# Mutating a helical minibinder against a Flavobacterium repeat protein

A phenylalanine on a loop marks one end of this site, which otherwise runs mostly across helices lined with leucines, valines and scattered charges. The target is a tetratricopeptide repeat-containing protein from Flavobacterium, and the binder was a 68-residue design that met it with two helices.

Target sequence: MKRTLFVASLFISLTLYSQDHTKKGYSYMEKSQRKLAQGQLAQARDYLESARKVDFHGGNPEATAHSRMNLIEAQILLQEKRYDDALRVLDTTHGASFGVNCLERDSLKIVTLIKKHGLQKVNAAFTKAVVQMNPDTAQFDATYCVSLNDLGYTFCFYAPIVLTEEELKSYTLAALAKKCSFYQLLF

Starting binder: MFDVVMKIASLTEEYEEEMRAFRKKAEEYRENGDGPEEIESLKEYAKEIKKDFQEKLLKLMKELLKEP

This is the structural model for those sequences.
């Protein structure tokens, strides 16, 4: 009885501690995004650093928080016109939240490529590219890659619905846009 | 210009909330042993949520592209 109550009390205390730190971390992320929205890039970065120091206690909560912090960082880098650094951060951002962060991540990659190279060059590179499965990815869902040889960049994206063999053989952006609406940014 | 940053954040938070609710419902169906019709309905609902999110996100990303 006493040992059972002690264990239950300790579990309740650890749960409250974890919830408080998670709220604190998301508060810092929100402040970072508000400073970014105001064009205060140094302050946005300071709040992001504060968010990164928060203990999210591992597992899915930590993975979700890290992915969102990376998306904020990529947007800061994009506003600084540091396109290669933004792509690097986005390329190391893992999936979480049932693909929500993947859809934002992959859209930001295309935005970054367009700002770096111009719309016409990016469209031409995608038109030539061949979609491949990437068996060496660390991602747990279907990941497809497009080798943009003219840009010196391999674009990998999340497709929560497996592409058909016919779609994989397609050369047109229209076929890809049926599955991944972010390709519509190229039109 | 910078309003688009907060709009993307708000949209993402709303969609994450919907997907968490969807996951909870899918777990309830699995535990209850619900049949193929209920599972197919969940899949169609998830497709609609993702499509709606992608369309709204696309508009915001087009705004982001217009930033200098």
């Amino acid at each position: 009885m006493k040992r059972t109550l002690f264990v239950a009390s300790l579990f309740i205390s650890l749960t409250l501690y974890s919830q408080d730190h998670t709220k604190k971390g998301y508060s810092y992320m929100e402040k970072s995004q508000r400073k970014l929205a105001q064009g205060q890039l140094a302050q946005a970065r300071d709040y992001l650093e504060s968010a990164r120091k928060v203990d999210f206690h591992g597992g899915n909560p930590e993975a979700t928080a890290h992915s969102r912090m990376n998306l904020i960082e990529a947007q800061i880098l994009l506003q600084e016109k540091r396109y290669d650094d933004a792509l690097r951060v986005l390329d190391t951002t893992h999936g979480a939240s049932f693909g929500v962060n993947c859809l934002e991540r992959d859209s930001l990659k295309i935005v970054t490529l367009i700002k770096k190279h111009g719309l016409q060059k990016v469209n031409a590179a995608f038109t030539k590219a061949v979609v491949q499965m990437n068996p060496d990815t660390a991602q747990f869902d279907a990941t497809y890659c497009v080798s943009l040889n003219d840009l010196g960049y391999t674009f990998c994206f999340y497709a929560p619905i497996v592409l058909t063999e016919e779609e994989l053989k397609s050369y047109t952006l229209a076929a890809l846009a049926k599955k991944c609406s972010f390709y519509q940014l190229l039109f | 210009m910078f309003d688009v940053v907060m709009k993307i954040a708000s949209l993402t938070e709303e969609y994450e909330e919907e997907m968490r609710a969807f996951r909870k419902k899918a777990e309830e169906y699995r535990e209850n042993g619900d049949g193929p019709e209920e599972i197919e309905s969940l899949k169609e609902y998830a497709k609609e949520i993702k499509k709606d999110f992608q369309e709204k996100l696309l508009k915001l990303m087009k705004e982001l592209l217009k930033e200098p």

Nothing here was measured: every structure was modelled, and every effect on binding was judged from those models. Each mutant was built on the baseline, the best design up to that point.

## F2G and E16H

F2G with E16H was predicted to be favorable for binding. Near the binder's N-terminus, F2 had lain against target A37, G39 and Q79, whereas glycine only grazed A37. Further along the first helix, H16 replaced a salt bridge to target R68 with packing against it, and kept V100. The second helix also gained contacts with target S107, C180 and S181, which may have outweighed the losses. Both mutations entered the baseline.

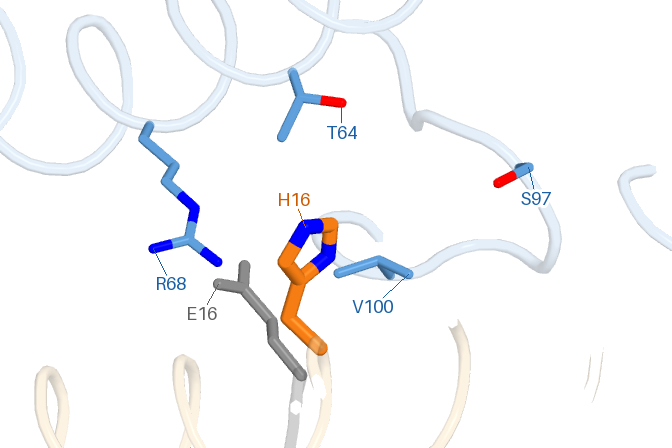
E16H beside target T64, R68, S97 and V100, with the old side chain gray, the new one orange and target residues blue. These views use one predicted model apiece and draw its polar contacts as dashes; the text goes by what most predictions agree on, which may be fewer bonds.

## E13R, R23H and E67A

There was reason to expect that E13R, R23H and E67A together left binding neither stronger nor weaker. R13 traded a salt bridge with target R68 for one with target E30, and H23 rested on target F98 as arginine had. In the binder's tail, A67 preserved the hydrogen bond to target K115, which ran through backbone. The baseline stayed.

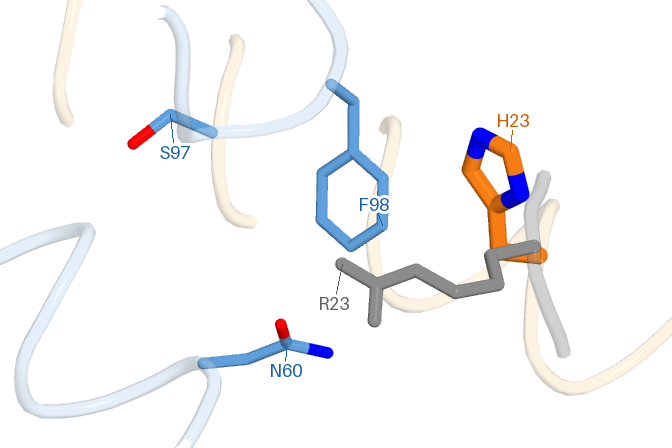
R23H with target N60, S97 and F98.

## S41E and M61F

With S41E and M61F in the binder, predicted affinity fell sharply. Position 41 made no lasting target contact either way. M61, on the second helix, had nestled among target S107, L108, V111 and L185. Phenylalanine lost both leucines, picked up I110, and the binder shifted, suggesting that a rigid ring fitted poorly where a flexible chain had lain.

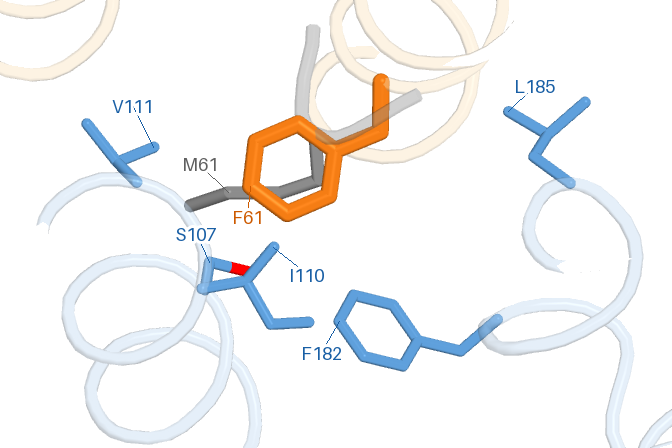
M61F near target S107, I110, V111 and L185, with the old binder laid onto the new pose.

## V5L and K50F

V5L with K50F probably impaired binding severely in the model. L5 kept target L36 but left A37 for the polar Q75 and Q79. F50 reached target V100 and L103, where lysine had only brushed Y158. That added hydrophobic contact came with the loss of binder contacts to R34, C180 and S181, so the larger side chains may have disturbed the seating of both helices.

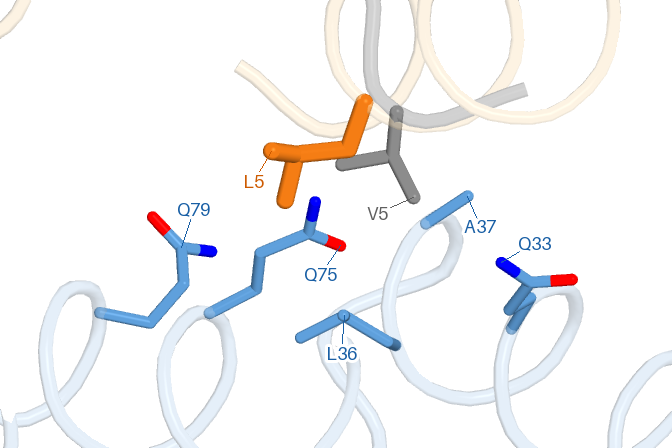
V5L among target L36, A37, Q75 and Q79.

## A9S and M61F

A9S with M61F likely made a far looser binder, by prediction. A9 had only skimmed target Q33, while M61 had occupied the hydrophobic patch around V111. The mutant could not be placed reliably, so its contacts offered no explanation.

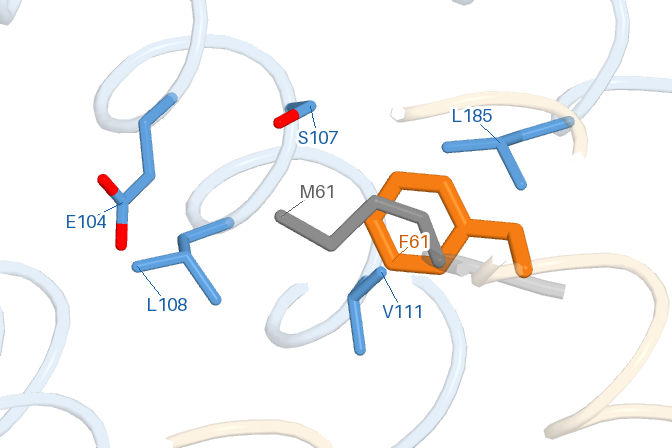
M61F near target S107, L108, V111 and L185, with the mutant laid onto the earlier design's pose.

## R23E and L65A

For the R23E and L65A mutant, computed affinity dropped steeply. E23 gave up arginine's packing on target F98. L65 had covered target V111 and I114 and made a backbone hydrogen bond to K115, but alanine met only L119 in a shifted pose. Shortening side chains at both ends of the interface probably removed the packing that held the binder in register.

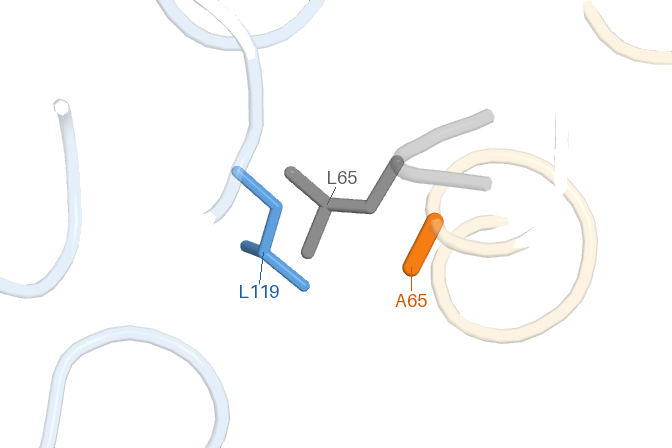
L65A and target L119, with the old binder laid onto the new pose.

## M6S and L58F

M6S with L58F was predicted to be highly unfavorable for binding. M6 had stretched across target Q33, R34 and A37, and the short serine hardly reached A37. F58 retained target F182 and L185 but exchanged Q184 for S181, while neighboring binder residues lost their hold on C180 and S181. Either lost coverage or added bulk could have been responsible.

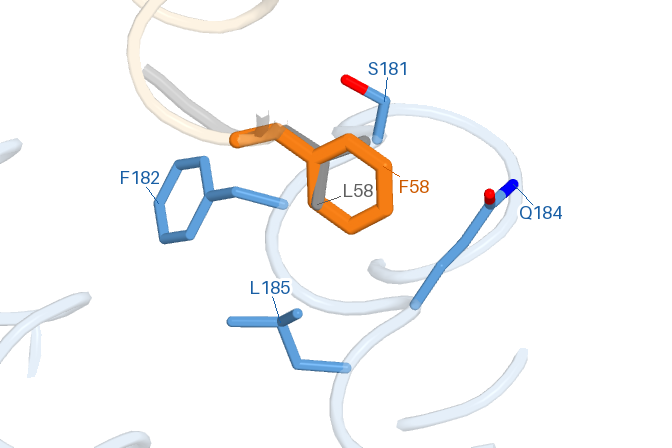
L58F against target S181, F182, Q184 and L185.

## M19I, Q54I and K62Q

M19I, Q54I and K62Q were together expected to weaken binding. I19 kept target F98 but lost V100, and position 62 remained marginal to L185. Q54 had packed against target C180 and F182 and formed a backbone hydrogen bond with S181. Isoleucine lay on L103 and S181 without that bond, perhaps a poor exchange beside this partly polar stretch.

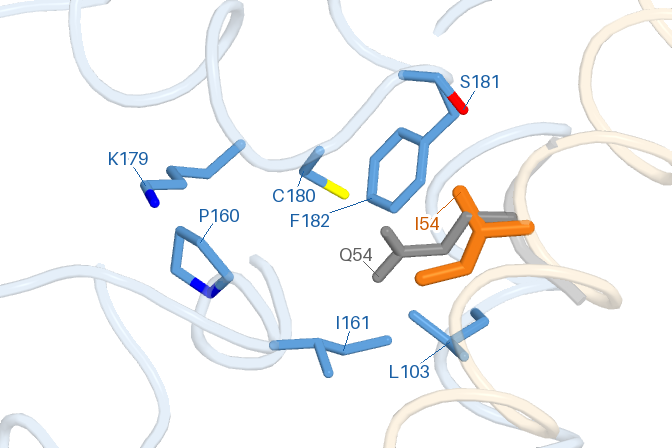
Q54I with target L103, C180, S181 and F182.

## A9Q and E13Y

Putting A9Q and E13Y into the binder lowered its modelled affinity. Q9 gained a hydrogen bond to target Q33, but Y13 surrendered the salt bridge to R68 and scarcely met it. Binder L57 and L64 also lost target S107 and L78, and the new bond apparently could not compensate.

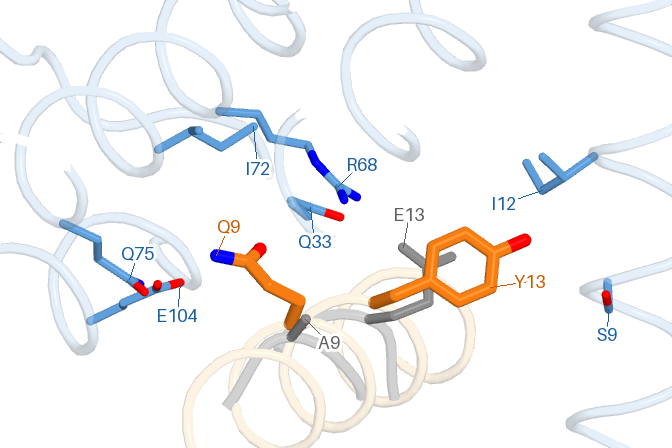
A9Q and E13Y near target Q33, R68, Q75 and E104.

## F22L, E55P and K62L

F22L, E55P and K62L probably made no net difference to predicted binding. L22 came just within reach of target F98, and L62 packed on L185. Proline, which lacks an amide hydrogen, lost the backbone bond that E55 had made with target S181. Gains and losses may have cancelled, and the baseline was retained.

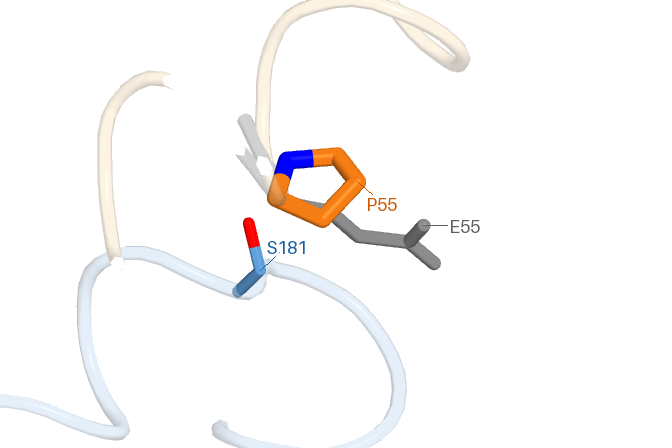
E55P beside target S181.

## R20Q, F53Y and Q54E

R20Q, F53Y and Q54E likely made a tighter binder in the model. Position 20 had no persistent target contact before or after, and Y53 lay on target L103 as phenylalanine had. E54 kept C180 and the backbone bond to S181 while losing F182. The contacts did not explain the gain, although a less positive binder might suit a site containing R68 and K179. All three mutations joined the baseline.

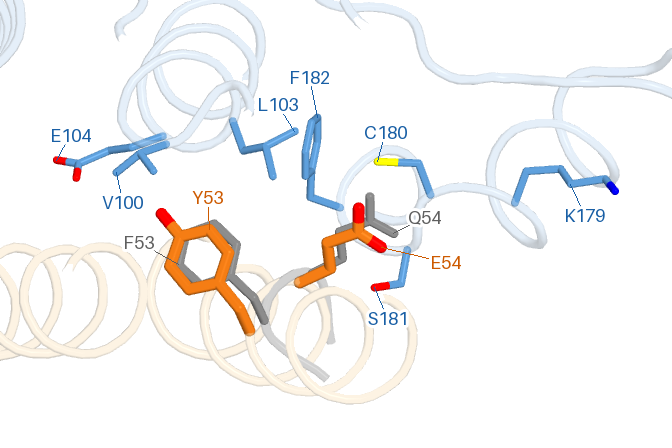
Q54E and F53Y with target L103, K179, C180, S181 and F182.

## M6Y and M61F

For the M6Y and M61F mutant, predicted affinity fell far below the new baseline. Y6 kept target Q33 and R34, added A37 and hydrogen-bonded to R34. F61 retained all of methionine's partners and added E104. These longer contact lists did not account for the decline, though binder Y15 and K50 lost L103, and E54 lost C180.

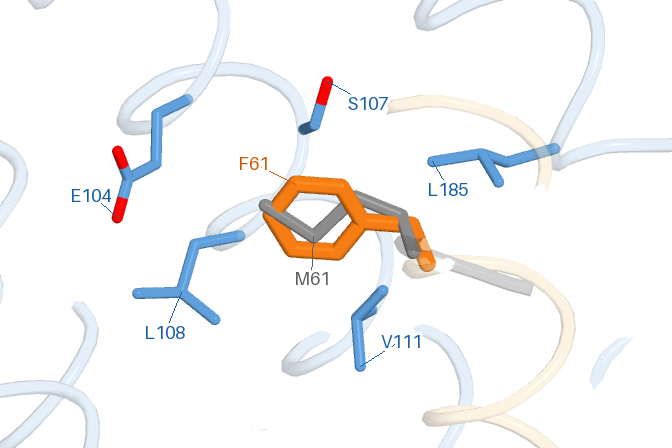
M61F among target E104, S107, L108, V111 and L185.

## M19L and M61F

M19L with M61F was computed to be very unfavorable for binding. L19 settled on target V100, which methionine had only brushed, while F61 gained E104 and lost V111. Binder Y15 and K50 again let go of L103, consistent with the ring altering how the helices sat.

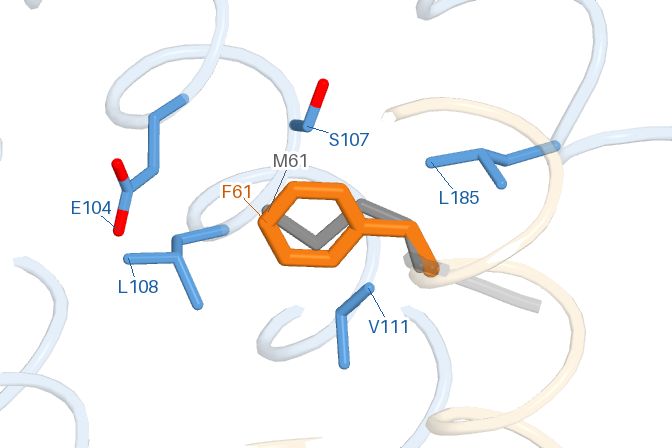
M61F near target E104, S107, L108 and V111.

## M61F and E67A

There was reason to expect much weaker binding from M61F with E67A. A67 kept its backbone bond to target K115, and F61 again exchanged V111 for E104. Because E67A had appeared in a neutral mutant, while every M61F mutant had fared very poorly, phenylalanine was the likelier cause, although it was never tested alone.

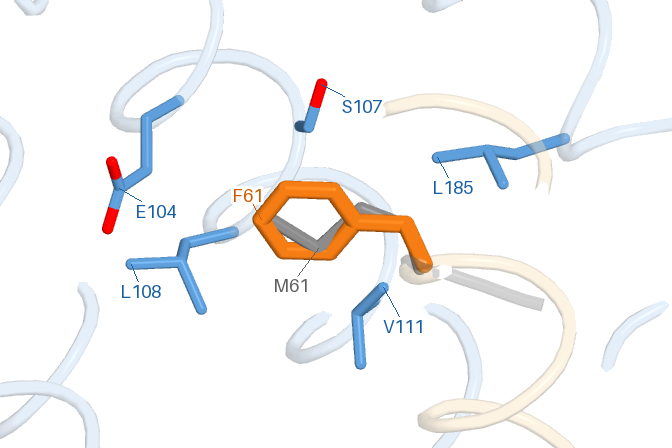
M61F with target S107, L108, V111 and L185.

## D3K, K50F and L57N

When D3K, K50F and L57N went into the binder, predicted affinity declined. Position 3 stayed clear of the target, and F50 made less contact with target L103 than lysine had. N57 reached L103 and replaced leucine's packing on S107 with a hydrogen bond. Burying an amide on this largely hydrophobic face may have cost more than the bond returned.

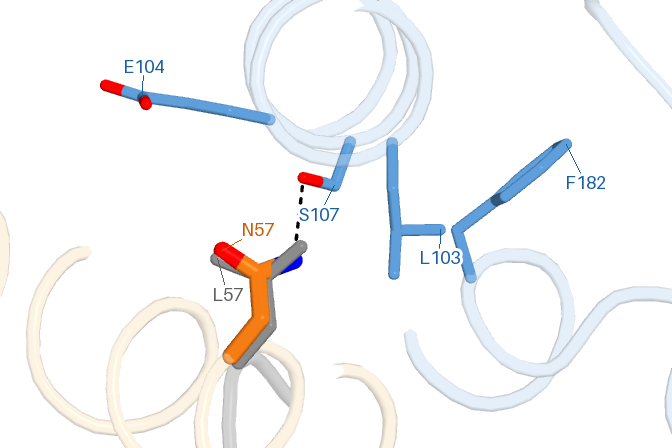
L57N with target L103, E104, S107 and F182.

## E54K and K62R

E54K with K62R probably impaired binding, according to the model. R62, replacing a lysine that had only grazed target L185, hydrogen-bonded to the backbone of Q184. K54 moved onto L103 and S181, losing C180 and the backbone bond much as isoleucine had. That shared loss suggested that the C180 and S181 contacts mattered, and a positive charge near target K179 may have added to the cost.

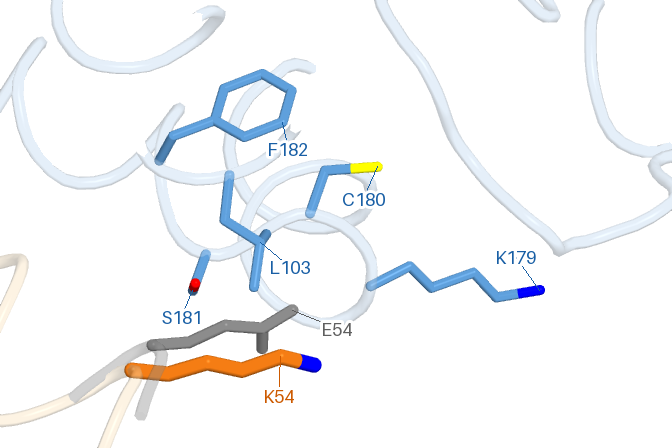
E54K near target L103, K179, C180 and S181.

## E13Q and L65V

E13Q with L65V was predicted to make a much looser binder. Q13 gained a hydrogen bond to target R68, and V65 kept leucine's contacts with V111, I114 and K115, so the local contacts gave no clear reason. Taken with the alanine mutant, the result hinted that position 65 needed leucine's full reach.

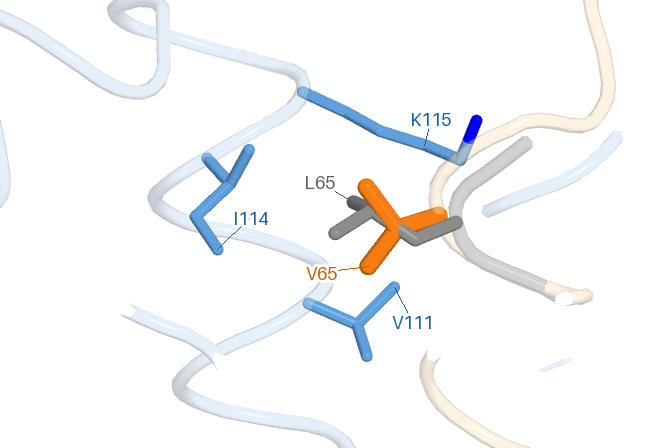
L65V against target V111, I114 and K115.

## D3K, V5L and M19L

For the D3K, V5L and M19L mutant, modelled affinity went down. K3 skimmed target A37, L19 packed on V100, and L5 extended beyond L36 to Q75. Binder M6 lost Q33. As in the earlier V5L mutant, the longer side chain may have nudged the first helix out of place.

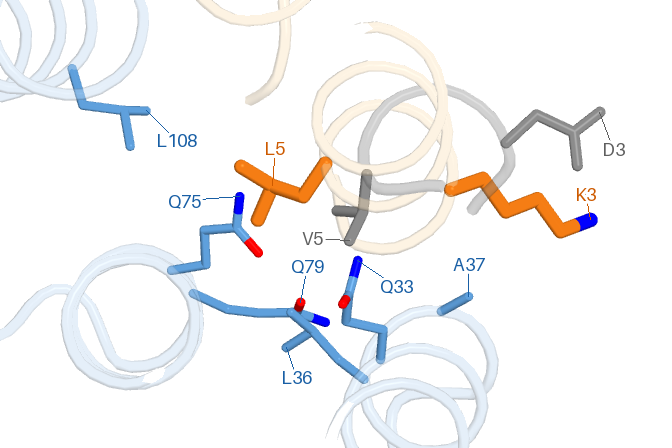
V5L and D3K near target Q33, L36, A37 and Q75.

## The resulting design

The best design carried F2G, E16H, R20Q, F53Y and Q54E. It was predicted to bind far better than the starting sequence, with a confidently modelled interface.

Final binder: MGDVVMKIASLTEEYHEEMQAFRKKAEEYRENGDGPEEIESLKEYAKEIKKDYEEKLLKLMKELLKEP

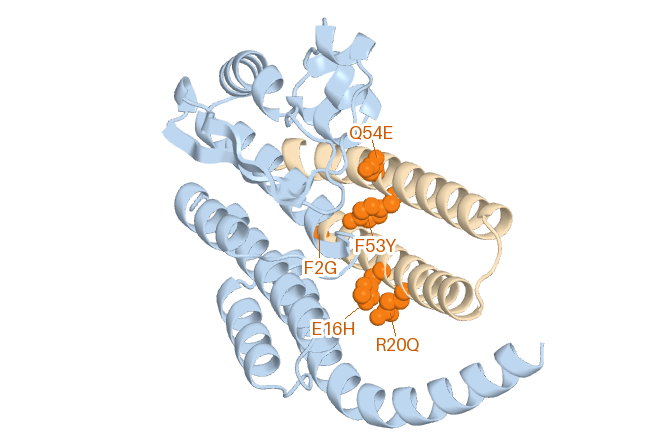
The whole final complex, with the target pale blue, the binder pale orange and side chains that differ from the start as orange spheres.

## What this target wants

Because mutations came in groups, preferences at single positions remain inferences. The predictions favored flexible aliphatic side chains on the binder's second helix: methionine at 61 among target S107, L108, V111 and L185, leucine at 65 over V111 and I114, and leucines at 57 and 58. They favored glutamate or glutamine at 54, beside target C180 and S181, and accepted an aromatic at 53 against L103.

On the first helix, they favored valine at 5 against target L36, methionine at 6 across Q33 and R34, histidine at 16 on V100, and arginine or histidine at 23 against F98. Position 2 needed no large side chain.

The predictions argued against phenylalanine at 61 above all, and also against phenylalanine at 50 or 58, a shorter residue at 65, leucine at 5, and isoleucine or lysine at 54. Extra hydrogen bonds repeatedly appeared in mutants with weaker predicted binding, so preserving the existing packing looked the safer course.